# A nanobody against Nonomuraea profilin

The target is profilin from Nonomuraea: MDVLQHCVDYDVIGSGKFSSAAVIGLDGELLAASEGYAPSPQERHAIVDGFEDLSRVEAAGLKLCGQKFFFISFTGRSLYLKRGPDGAIVVKIKRSIIVAQYVAPIQAPEAGPILESIADELISAGY

The starting nanobody, numbered sequentially along its chain: DVQLQASGGGSVQAGGSLRLSCVASQNIANIKVAGWYRQVPGSQRERVALIWRRAADYAGSVEGRFTISRDNAKNSIYLQMNNLKPEDSAVYYCRAANRDSYWGQGTQVTVSS

All structures and binding effects described here are predicted by computation, and none has been measured.

## 1. W52Y and D57E

Together, these CDR2 swaps are predicted to impair binding severely. In the parent, W52 lies against profilin's V3, C7, D11, E121, L122 and A125 and hydrogen-bonds to D11, while the binder's D57 touches V3 and hydrogen-bonds to Y127. The variant cannot be placed reliably, and either the smaller ring or the longer acid could be responsible.

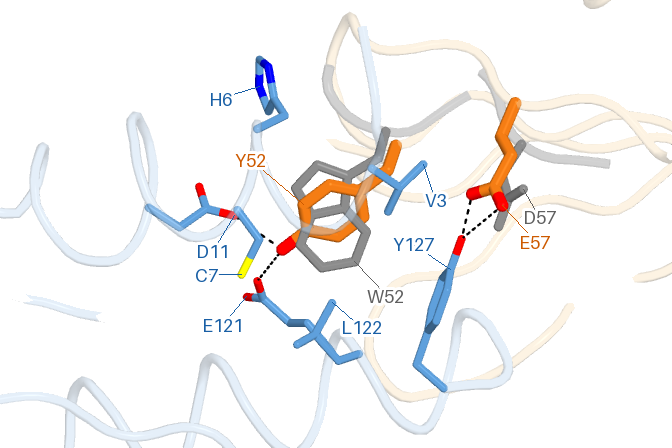
W52Y and D57E near target V3, D11, E121 and Y127, with old side chains gray, new ones orange and target residues blue. Throughout, dashed lines are the polar contacts of just the one model drawn; the text follows the consensus of the predictions, so the two can differ.

## 2. R53D

With R53D, also in CDR2, predicted affinity decreases. The arginine forms a salt bridge with profilin's D11. Aspartate instead touches and hydrogen-bonds to the target's H6, but brings a negative charge close to D11, and the binder's W52 loses contact with C7. Trading attraction for repulsion probably outweighs the new bond.

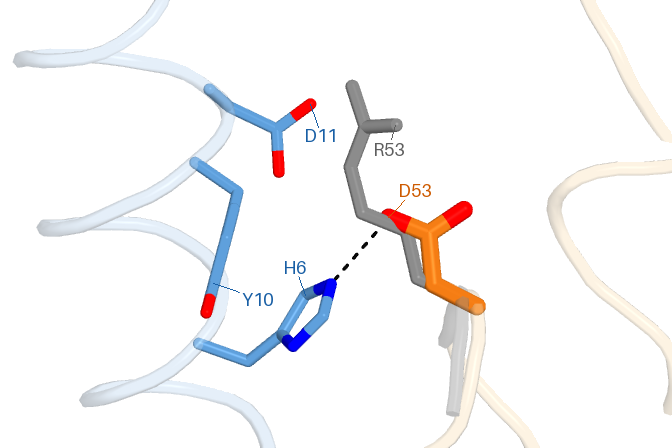
R53D beside target H6, Y10 and D11.

## 3. W52F

W52F ranks far lower than the parent and has no dependable docking position. Phenylalanine is aromatic, but it lacks both the breadth of the indole and its NH donor. Both may matter at a site where tryptophan spans two target helices and bonds to D11.

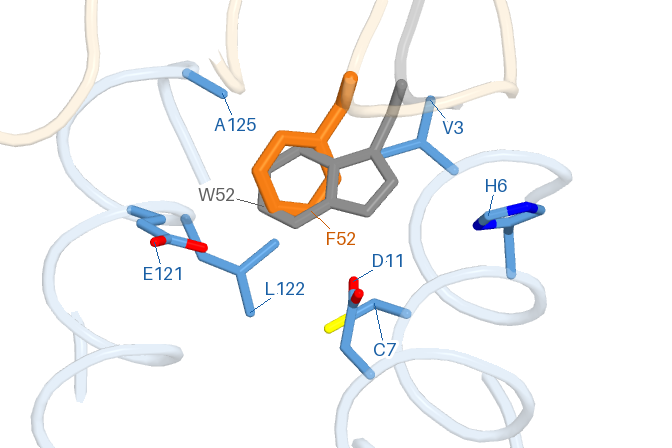
W52F among target V3, C7, D11, L122 and A125.

## 4. K32I and R95F

This pair is much less likely to bind, by the model. In the parent, K32 in CDR1 forms salt bridges with profilin's D11 and E121, and R95 in CDR3 rests on S124. The variant docks differently, with I32 against the target's V3 and A125 and F95 against M1. These nonpolar contacts apparently cannot replace the original ones, though the two swaps' effects are entangled.

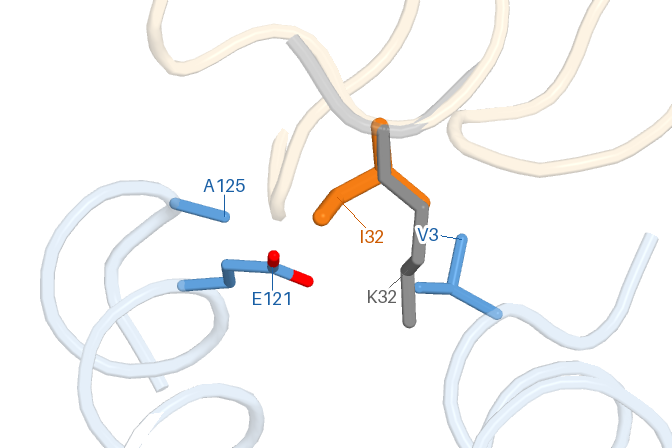
K32I near target V3, E121 and A125, with the old binder laid onto the new pose.

## 5. R95T

R95T alone is predicted to diminish binding sharply. Threonine loses the contact with profilin's S124 and finds no lasting substitute, although the binder's framework R47 gains a hydrogen bond to the backbone of target A125. Removing the positive charge next to R47 might seem helpful, but arginine's reach appears to count for more.

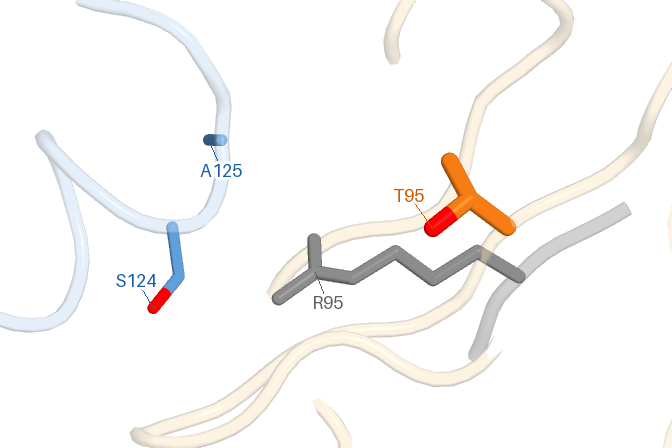
R95T beside target S124 and A125.

## 6. W52S and A55G

Predicted affinity decreases steeply with these two swaps, and the binder's placement becomes uncertain. Serine removes the indole, while glycine removes the methyl group that A55 in CDR2 sets against profilin's V3 and H6. Lost packing is a likely cause, but it cannot be apportioned between them.

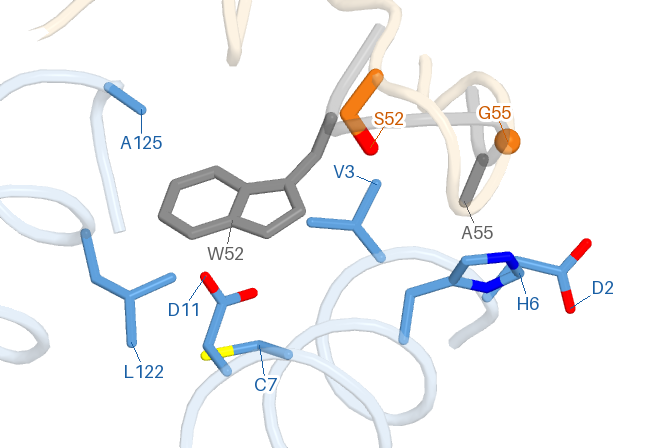
W52S and A55G near target V3, H6, C7 and D11, with the variant laid onto the parent's pose.

## 7. W52F and R95S

This combination ranks far lower and yields no trustworthy complex. It disturbs both W52's broad contact with the target helices and R95's contact with profilin's S124. Since W52F is already very costly by itself, we learn little about the serine.

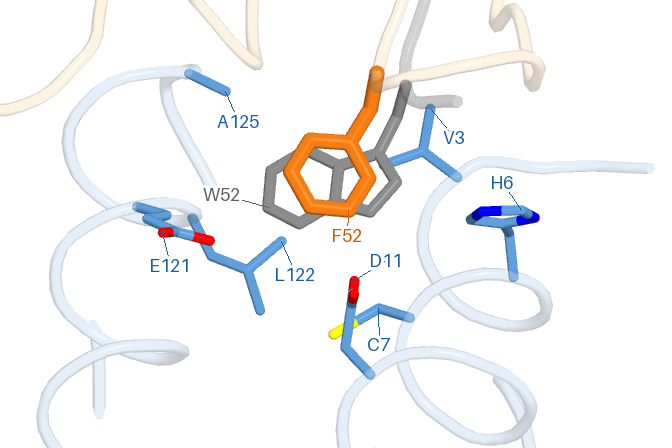
W52F facing target V3, C7, D11, E121 and A125.

## 8. L50V

L50V, in CDR2, is predicted to improve binding. Leucine presses against profilin's A125 and Y127, whereas valine only grazes those two and V3. Meanwhile, the binder's R47 gains contact with the target's G126 and a hydrogen bond to its backbone. The shorter side chain may let the target's C-terminal tail settle against the framework. This variant becomes the parent.

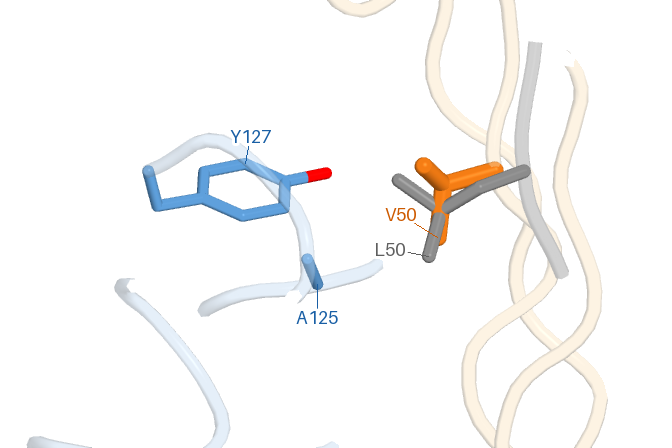
L50V beside target A125 and Y127.

## 9. V50N

V50N makes the nanobody much less likely to bind, by the model, and leaves its docking unresolved. Valine's contacts with profilin's V3, A125 and Y127 are light, but these are largely nonpolar neighbors. An amide here may give up water without finding hydrogen-bond partners, so reducing leucine's bulk seems useful only if the site stays hydrophobic.

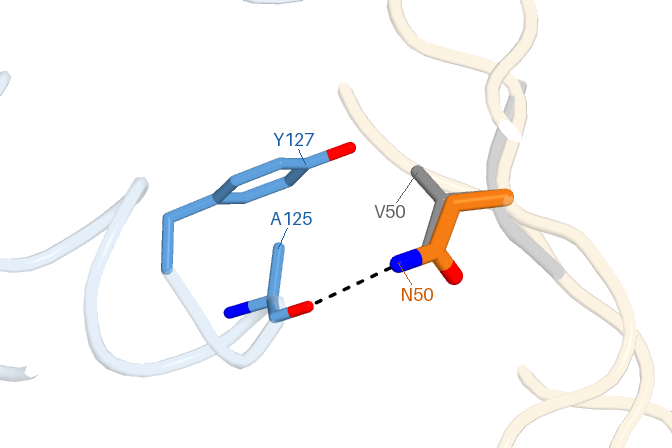
V50N beside target A125 and Y127.

## 10. A55N

A55N is predicted to impair binding greatly. In the current parent, the alanine nestles against D2, V3 and H6 at the start of profilin's first helix. Asparagine gives no reliable arrangement to inspect, but a larger, polar side chain could plausibly disrupt such a close fit.

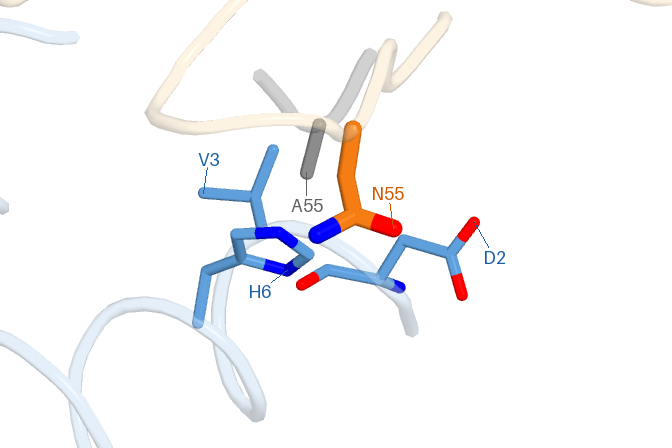
A55N near target D2, V3 and H6, with the variant laid onto the parent's pose.

## 11. A55V

With A55V, predicted affinity again decreases sharply, and the model cannot settle on a complex. Valine is nonpolar like alanine, so polarity alone would not explain both results at this position. More likely, profilin's D2, V3 and H6 leave room for little beyond a methyl group.

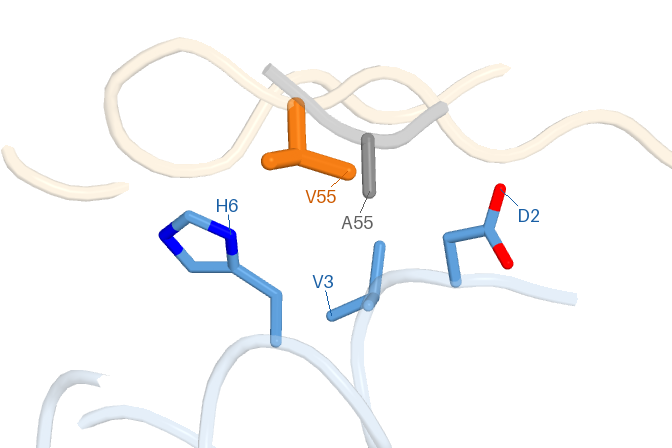
A55V against target D2, V3 and H6.

## 12. K32R and A56I

The design carrying K32R and A56I ranks far lower. Lysine bridges profilin's D11 and E121, but arginine retains only the bridge to E121. At position 56 in CDR2, isoleucine merely brushes the target's D2 and V3, as alanine does. The lost bridge is the likelier explanation, although neither swap is tested alone.

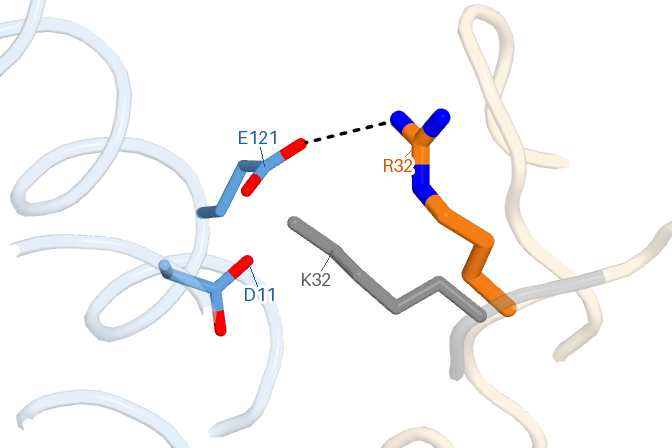
K32R beside target D11 and E121.

## 13. R53I

R53I is predicted to diminish binding greatly, and no convincing docked structure emerges. The parent's arginine now lies against profilin's Y10 as well as pairing with D11. Isoleucine offers nonpolar surface but neither the reach nor the charge. Together with R53D, this suggests that the site needs a long, positive side chain.

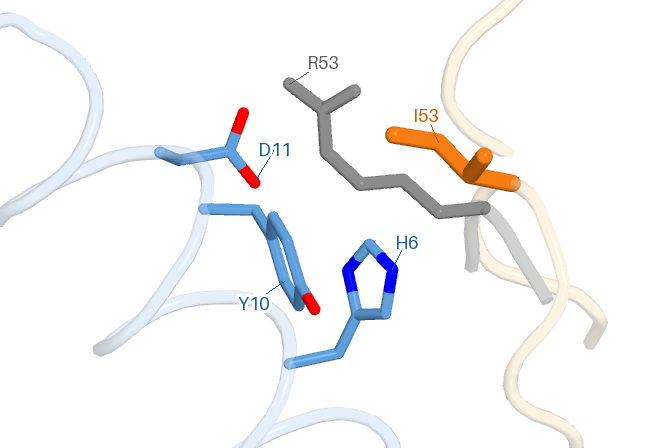
R53I near target H6, Y10 and D11.

## 14. W52S and A55T

These swaps leave the binder far less likely to bind, by the model. It adopts another pose, in which S52 and T55 both touch profilin's Y10 and T55 makes a backbone hydrogen bond with it. That small patch seems a poor exchange for the parent's packing across two helices, with either swap a possible cause.

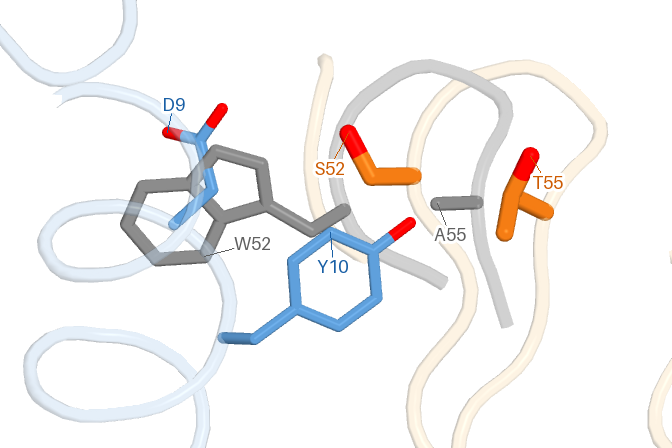
W52S and A55T near target D9 and Y10, with the old binder laid onto the new pose.

## 15. K32H

Predicted affinity decreases heavily with K32H, and the binding geometry is left in doubt. Histidine is shorter than lysine and mostly uncharged at neutral pH, so it is probably unable to maintain the salt bridges to profilin's D11 and E121.

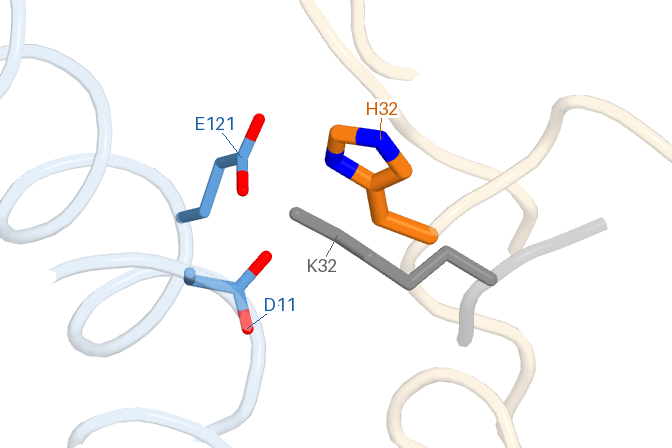
K32H near target D11 and E121.

## 16. R54K and A56I

This pair of CDR2 swaps is predicted to boost binding. Before and after, position 54 only skims profilin's H6, and position 56 only skims D2 and V3. The contacts therefore do not explain the gain, and neither swap can be credited separately. The result does show that I56 can be accommodated, adding to the suspicion of K32R in step 12. Both swaps pass into the new parent.

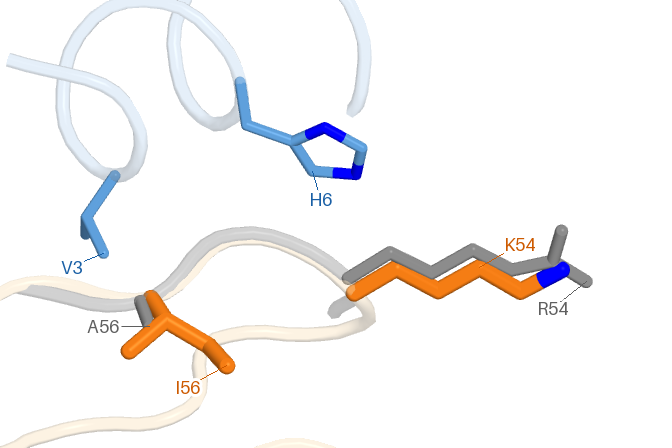
R54K and A56I beside target V3 and H6.

## 17. K32S

K32S ranks far lower than the parent. Serine makes no sustained contact with profilin, so both salt bridges disappear, and the binder's R53 also loses its contact with the target's Y10. The lysine may thus help position neighboring contacts as well as supply charge.

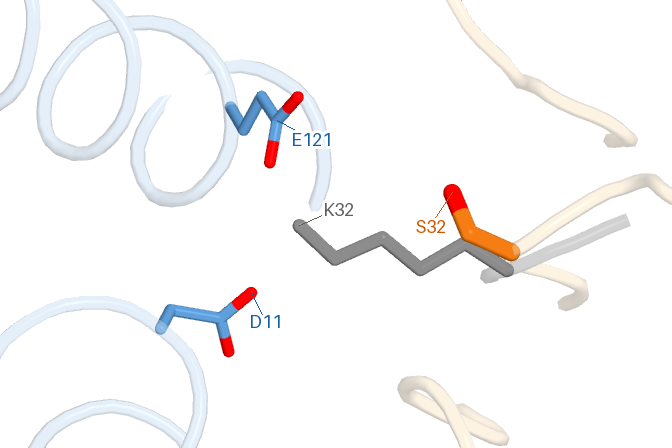
K32S near target D11 and E121.

## What this target wants from a binder

The best design comes from step 16 and carries L50V, R54K and A56I. It ranks higher than the start, and its interface is predicted with confidence.

Its sequence: DVQLQASGGGSVQAGGSLRLSCVASQNIANIKVAGWYRQVPGSQRERVAVIWRKAIDYAGSVEGRFTISRDNAKNSIYLQMNNLKPEDSAVYYCRAANRDSYWGQGTQVTVSS

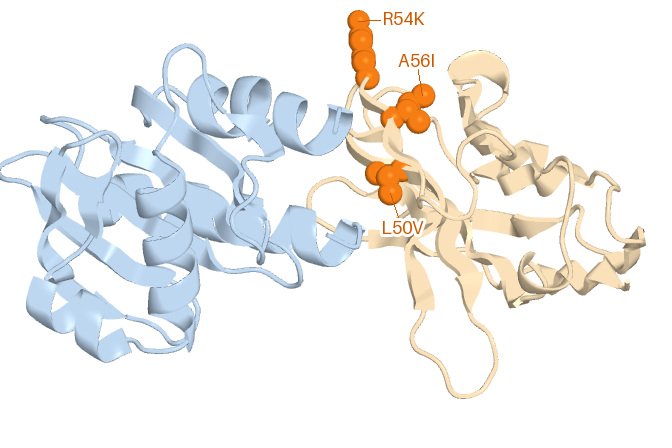
The final complex, with profilin pale blue, the nanobody pale orange and side chains that differ from the start as orange spheres.

The predictions favor a tryptophan at binder position 52, spanning profilin's N- and C-terminal helices and hydrogen-bonding to D11. Around it they favor positive charge of the right shape: K32 bridging the target's D11 and E121, and R53 pairing with D11 while lying against H6 and Y10. They also favor the long R95 reaching the target's S124.

Elsewhere they favor small nonpolar side chains, with alanine at 55 against profilin's D2, V3 and H6, and valine at 50 near A125 and Y127. The binder's Y37, R47 and D57 hydrogen-bond to the target's tail, at the A125 backbone, the G126 backbone and Y127 respectively, though none is varied on its own. Peripheral positions 54 and 56 accept lysine and isoleucine together.

By the model, the things to avoid are shrinking W52 or R95, replacing K32 or R53, putting an acid beside profilin's D11, enlarging A55 and making position 50 polar.